Mutating a nanobody against demethylmenaquinone methyltransferase

The target is demethylmenaquinone methyltransferase from an Acidobacteriota bacterium.

Target sequence: MSGYSYSTGEKQWADRMRAMFGSIARRYDLLNHLLSLNTDRYWRKVCVREVLRRTADAGPRVLDLGCGTADLSLAFPASSRVFAGDFSLPMLKMAKRKIRGAGIGRCVALLAADALMLPFEDAVFDAVVSAFVVRNLANRAAGVSEMKRVLRPGGLVGILDFGMPAMPLLGGLYRFYFFQVLPRIGRLVSEVSDAYRYLPQSVGEFPGPEALVRELEQAGFLEVQASSLTGGIAVLWTGRVPGGGFPGPAVPACRPRSL

Starting nanobody, numbered sequentially along the chain: QVQLQESGGGLVQAGGSLRLSCTTSGFTVSDALGSWFRQAPGEEREFVGRIAYFGGYTRYADSVKGRFTISRDNAKNTFYLQMNSLKTEDTAVYYCAALLIDEVGFYWGQGTQVTVSS

In silico complex, binder last:
């Protein structure tokens, strides 16, 4: 599938992530609600709002990278042309069903994509968004570089992922929930037990907001910002590709899913 | 219905060149990620290269980079694999595959044998 030259460790990691997310595809929304304490819908709306506010185009071309079951893609208005990509076939199957059920008025095209080697030309998209994916990438620098490559000059990246709250009480309660309560719930549901252990641990091991800011800056993004959401439980990173908003190569209009 | 058919395989001397064609029907090649894979006897299927949706952006496995070139011809609804500087290690059955927008799996051709003699 991918042409990226994975190291042995990167391949093992990517294979593990593909298997884990494939195995939980049916319960993915439940896991997101539990990890987010049911605020993930709000965070996705904030991400969409910020991207649209900072993109001058009335109908931007958007890549939703690692779309999962397409919740972020479906949060965009019909005026946006969204390409929703994921490397997990079970996730794409769930996304296809969800997009079909959302009805007429959504412009979301679904495709298989490896974040480390995106199947697009340079400078195609006005925006690239990604929710709850970046912490799971086998090589974050390669993934960020690919996001930048497919963005037009002046294009915007929006990355939404979990953080660790800085407030002492909220952080303590959140850490107790994440490291004590969630894994015990996961043991009761064997199909998702590995995900319930992995996801809290991966949040604790994910670099703080300033580290990803530096990674985006090192990749060449400008105007890089990290915005804390819900007391720091989630963070929205944004950045812009240098240059003025020159148009990228033409991309066919997305084909809405019919009802 | 979606169909892919490879052609152009055969016997070639080491250092030679061969061009494989993948004639398709049931979809527009510009709306697909076109890929080439190969499988030597007793080995797993190996990625060779691909051409991106909508354009000419290509990526290749390290083992063939610089020697193989993938292209498409939208008018003929065909993907191509140009193989230059062939080595005996390139001997395999070569498969064309396409991953269409709004589909979740590859469509595969039947394969064509390429044999490189020393």

Every structure and effect below comes from a computed prediction of the interface, and none is measured.

1. Q: With the starting nanobody as the reference, what does p.Phe54Val in CDR2 do? A: It is expected to hurt. Valine replaces a broad aromatic ring with a small branched group, but neither design is placed reliably on the target, so contacts cannot explain the loss.

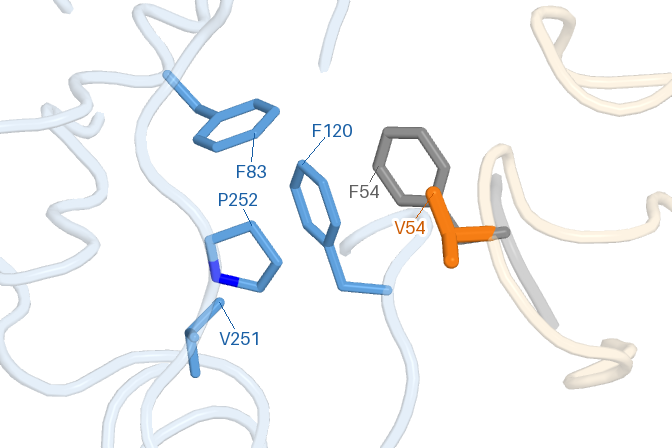
Binder p.Phe54Val, with the old side chain gray, the new one orange, and target Phe83, Phe120, Val251 and Pro252 blue. These views use one predicted model apiece and draw its polar contacts as dashes; a bond that most other predictions lack is treated as absent in the text.

2. Q: How does p.Val104Trp in CDR3 compare with the reference? A: This variant is a poorer predicted binder. Tryptophan may be too bulky here, though without a dependable model of either complex that is a guess.

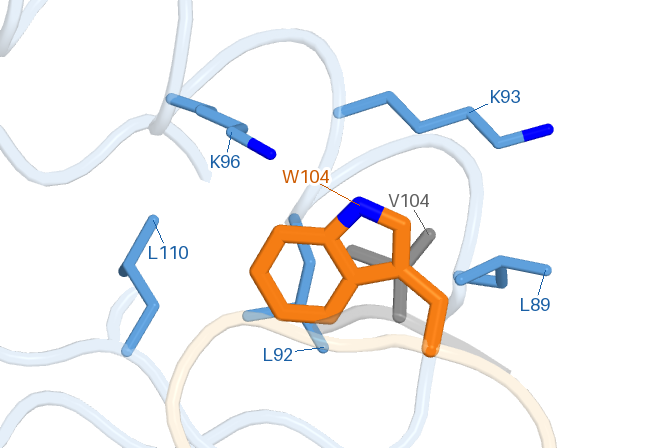
Binder p.Val104Trp with target Leu89, Leu92, Lys93, Lys96 and Leu110.

3. Q: What follows from p.Tyr53Ile in CDR2? A: The calculation disfavors it. The mutation removes an aromatic ring and its hydroxyl, but the binding geometry is too uncertain to say which matters.

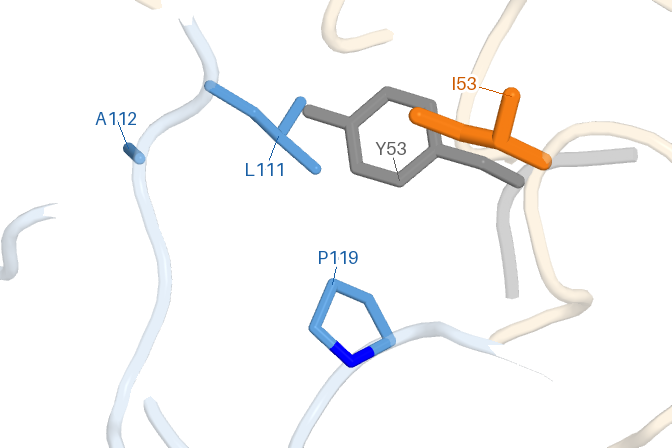
Binder p.Tyr53Ile with target Leu111, Ala112 and Pro119.

4. Q: What is the effect of p.Asp31Glu in CDR1? A: It is predicted to be harmless but brings no gain, so the starting design remains the reference. Glutamate keeps the negative charge on a longer arm, and the nanobody's placement stays unresolved.

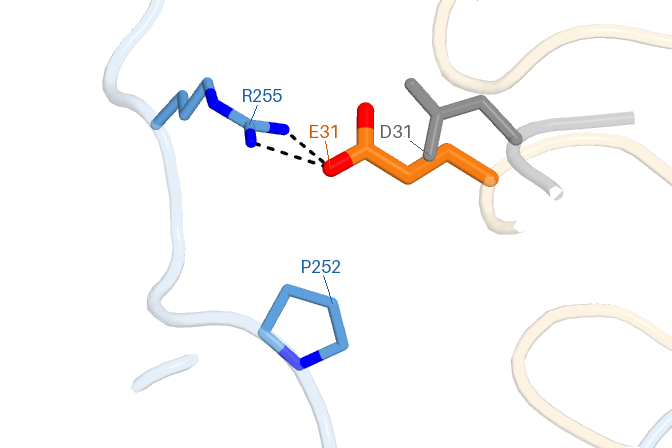
Binder p.Asp31Glu with target Pro252 and Arg255.

5. Q: How does p.Tyr57Arg in CDR2 fare? A: It is predicted to stabilize the complex, and this variant becomes the reference. The nanobody now has a credible placement, with Arg57 forming a salt bridge to target Asp122 and hydrogen bonding through its backbone to target Glu121. It also lies against target Arg149, so the attraction to Asp122 presumably outweighs repulsion between the arginines.

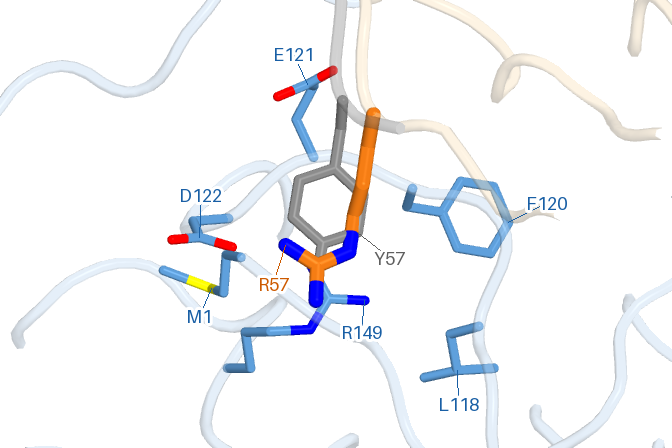
Binder p.Tyr57Arg with target Phe120, Glu121, Asp122 and Arg149.

6. Q: What happens with p.Asp102Leu in CDR3? A: It is expected to hurt badly. In the reference, Asp102 touches target Ala109, hydrogen bonds to target Lys96 and the Leu110 backbone, and pairs with target Arg257. Leucine's side chain offers neither charge nor hydrogen bonds, which may be why the variant has no reliable placement.

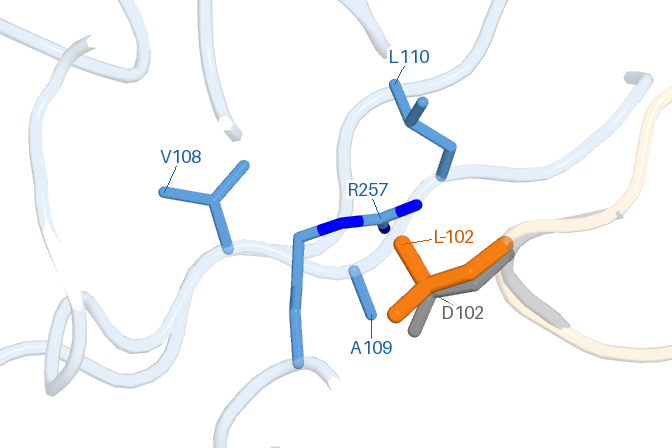
Binder p.Asp102Leu, laid onto the reference pose, with target Val108, Ala109, Leu110 and Arg257.

7. Q: What comes of combining p.Ala52Ile and p.Phe54Ser in CDR2 with p.Asp102Trp in CDR3? A: The set is strongly disfavored by the calculation. In the reference, Ala52 meets target Pro119, Phe54 lies among target Phe83, Phe120, Val251 and Pro252, and Asp102 bonds to the target strand at Leu110. The variant no longer docks convincingly. Crowding, lost nonpolar surface and lost hydrogen bonds are all plausible causes, and they cannot be separated here.

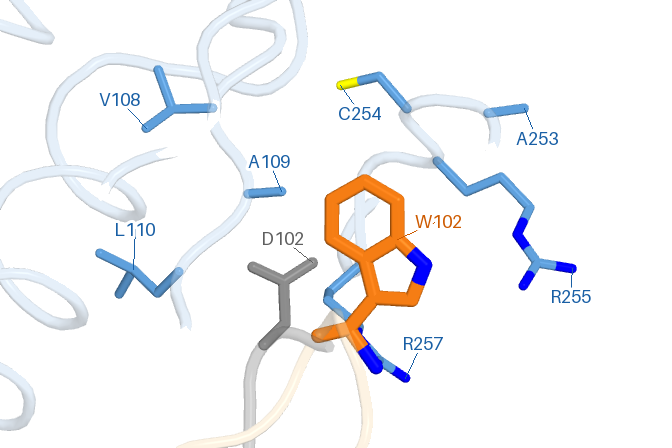
Binder p.Asp102Trp with target Val108, Ala109, Leu110 and Arg257.

8. Q: What does p.Val104Ile in CDR3 do? A: It is expected to help and is carried forward. Valine contacts Leu92 and Lys93 on a target helix, and isoleucine, one carbon larger, also reaches Leu89. Elsewhere, binder Tyr53 gains a main-chain hydrogen bond with target Glu121 but leaves Leu111, while binder Asp102 loses its bond to target Lys96 and its packing against Arg257. A modest increase in nonpolar size seems to suit this helix, whereas tryptophan may overshoot.

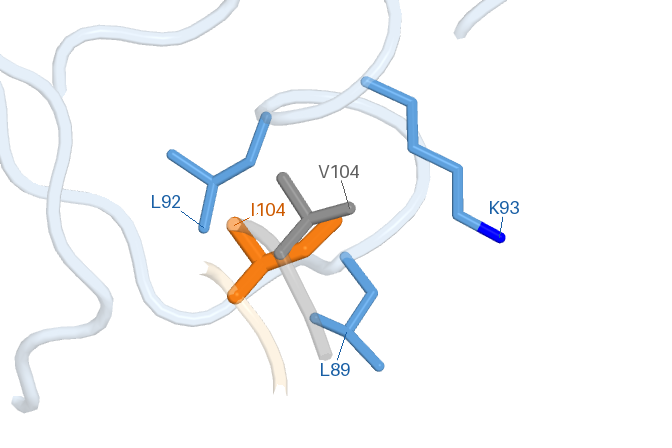
Binder p.Val104Ile with target Leu89, Leu92 and Lys93.

9. Q: How does p.Leu33Ala in CDR1 affect the complex? A: It is predicted to destabilize it. Leucine rests against target Pro119, which the shorter alanine only grazes. Hydrogen bonds from binder Arg50 and Tyr53 to the backbone of target Met117 and Glu121 also disappear. New contacts, including a salt bridge from binder Arg59 to target Glu146, apparently do not compensate.

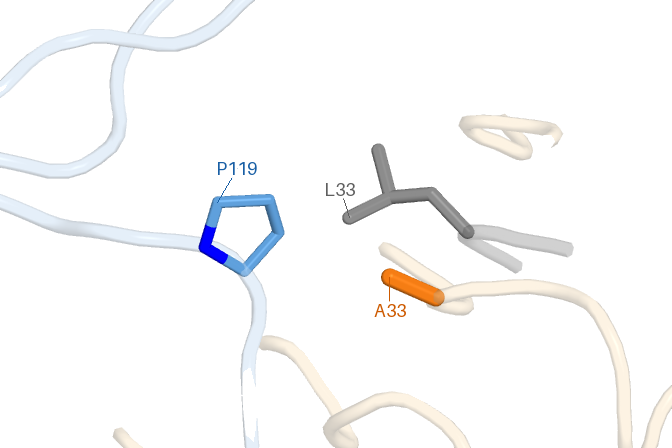
Binder p.Leu33Ala with target Pro119.

10. Q: What is the result of p.Glu103Asp in CDR3? A: The mutation is predicted to be harmful. Both acids only brush target Leu110, so their own contacts explain little. The cost may be indirect, since binder Arg50 and Tyr53 lose their hydrogen bonds to target Met117 and Glu121.

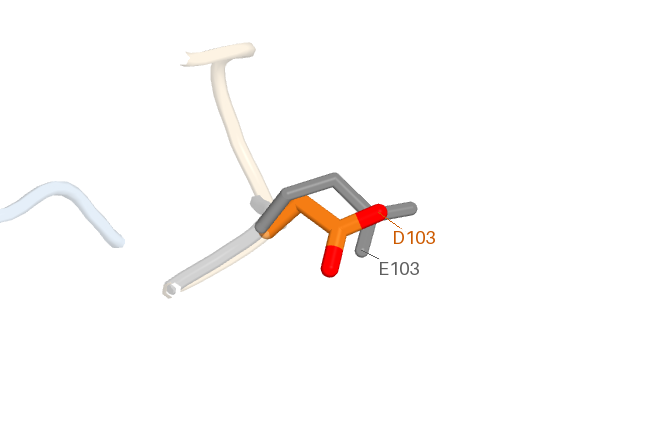
Binder p.Glu103Asp, with no target residue close enough to draw.

11. Q: How does p.Phe106Glu in CDR3 fare? A: It gives a poorer predicted binder. Phenylalanine has no consistent target contact, and glutamate just skims target Leu89. Binder Tyr53 loses its bond to target Glu121 but gains contact with Leu111, amid other exchanges that leave no clear cause.

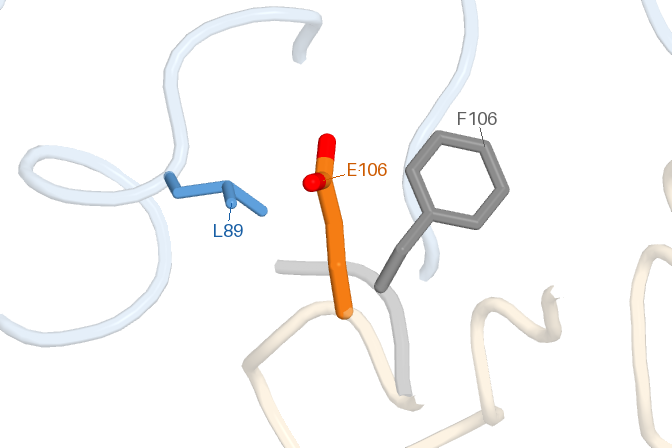
Binder p.Phe106Glu with target Leu89, the old binder laid onto the new pose.

12. Q: What follows from p.Phe54Trp in CDR2? A: The calculation favors it, and it joins the reference. Tryptophan keeps phenylalanine's contacts with target Phe83, Phe120, Val251 and Pro252 and adds Val124 and Phe125. Together with the loss on changing to valine, this suggests that the hydrophobic patch rewards a large aromatic surface.

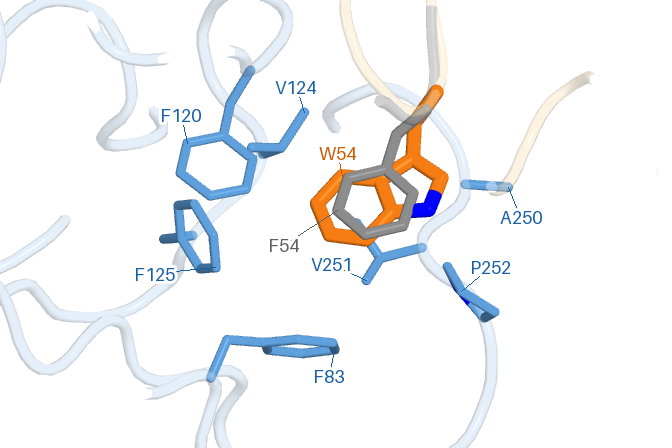
Binder p.Phe54Trp with target Phe83, Phe120, Val124, Phe125, Val251 and Pro252.

13. Q: With binder Trp54 in place, what does p.Glu103Asp do? A: It is again expected to hurt. Glutamate lightly touches target Leu110 and Leu111, while the shorter aspartate grazes only Leu110. The main-chain bond between binder Tyr53 and target Glu121 is lost once more, a possible indirect cause.

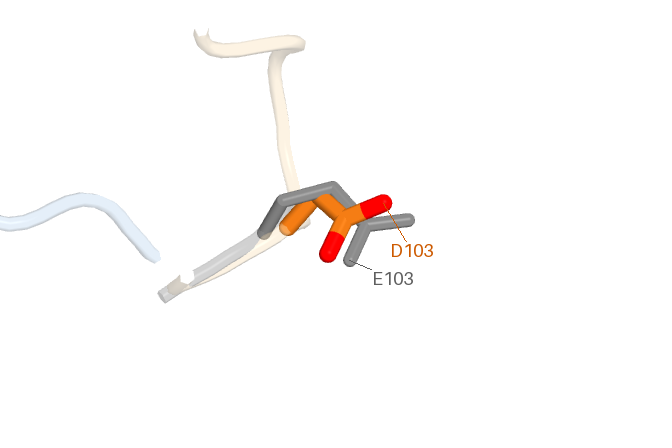
Binder p.Glu103Asp, with no target residue within drawing distance.

14. Q: What happens when p.Gly34Leu in CDR1 accompanies p.Glu103Asp and p.Phe106Glu in CDR3? A: The variant is a better predicted binder, and all three mutations are kept. The nanobody shifts on the target. Asp103 trades glutamate's faint contacts for a hydrogen bond from its backbone to target Lys96, and Glu106 settles against target Leu89, where phenylalanine had no lasting partner. Binder Tyr53 exchanges its bond to target Glu121 for one to the Ala112 backbone, and binder Ile104 leaves target Leu89.

Neither glycine nor leucine at position 34 contacts the target consistently. Because the other two mutations were disfavored singly, Leu34 may reshape the loops to accommodate them, but no variant isolates its contribution.

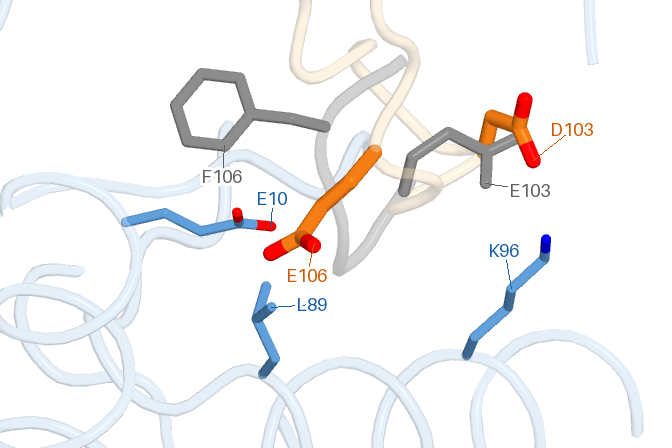
Binder p.Phe106Glu and p.Glu103Asp with target Glu10, Leu89 and Lys96, the old binder laid onto the new pose.

15. Q: What comes of p.Arg57Trp and p.Arg59Gly in CDR2 together with p.Ile104Leu in CDR3? A: They are predicted to destabilize the complex severely. In the reference, Arg57 pairs with target Asp122, Arg59 lies along target Met117, and Ile104 meets target Leu92 and Leu110. The variant has no trustworthy placement. Losing the salt bridge could contribute, as could glycine's missing side chain or leucine's different branching.

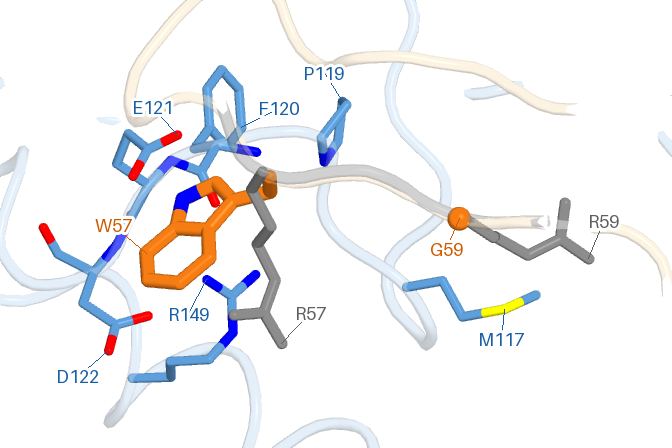
Binder p.Arg57Trp and p.Arg59Gly, laid onto the reference pose, with target Met117, Glu121, Asp122 and Arg149.

16. Q: What does p.Arg57Ile in CDR2 do on its own? A: It makes a far poorer predicted binder. Isoleucine keeps the backbone hydrogen bond to target Glu121 and rests against that residue, but cannot pair with Asp122. The nanobody moves, and its Trp54 loses target Val124 while picking up Val251 and Pro252. Relief from the like charge of target Arg149 does not rescue the variant, which suggests that the salt bridge matters more.

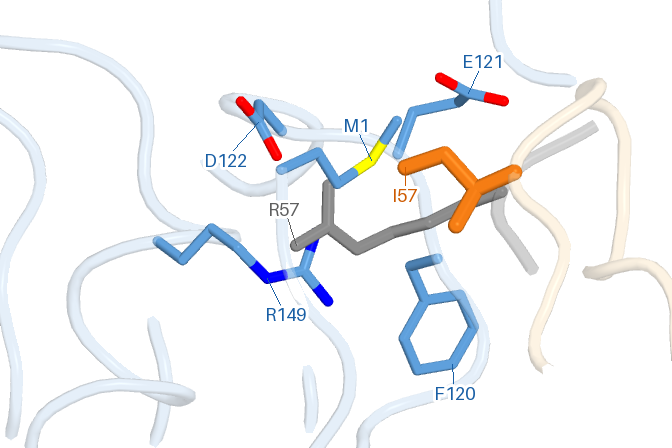
Binder p.Arg57Ile with target Phe120, Glu121, Asp122 and Arg149.

The best design is variant 14, carrying p.Gly34Leu, p.Phe54Trp, p.Tyr57Arg, p.Glu103Asp, p.Val104Ile and p.Phe106Glu. It is a far better predicted binder than the start, with a moderately confident modelled interface.

Final sequence: QVQLQESGGGLVQAGGSLRLSCTTSGFTVSDALLSWFRQAPGEEREFVGRIAYWGGRTRYADSVKGRFTISRDNAKNTFYLQMNSLKTEDTAVYYCAALLIDDIGEYWGQGTQVTVSS

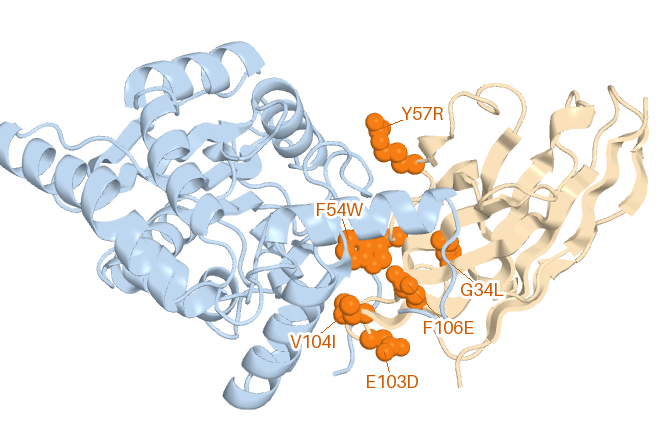
The final complex, with the target pale blue, the binder pale orange and side chains that differ from the start as orange spheres.

For this target, the predictions favor an interface carried by CDR2 and CDR3. In CDR2, they favor a large aromatic at position 54 against target Phe83, Phe120, Val124 and Phe125, arginine at 57 opposite target Asp122, and tyrosine at 53 beside target Leu111 and Pro119. In CDR3, they favor aspartate at 102 to bond with the target's Leu110 backbone and a medium-sized branched side chain, isoleucine, at 104 against target Leu92.

The calculation disfavors shrinking binder positions 33 or 54, putting isoleucine at 53 or tryptophan at 104, and replacing the charges at 57 or 102 with nonpolar groups. Binder Asp103 and Glu106 are favored as a set with Leu34, but each is expected to hurt alone.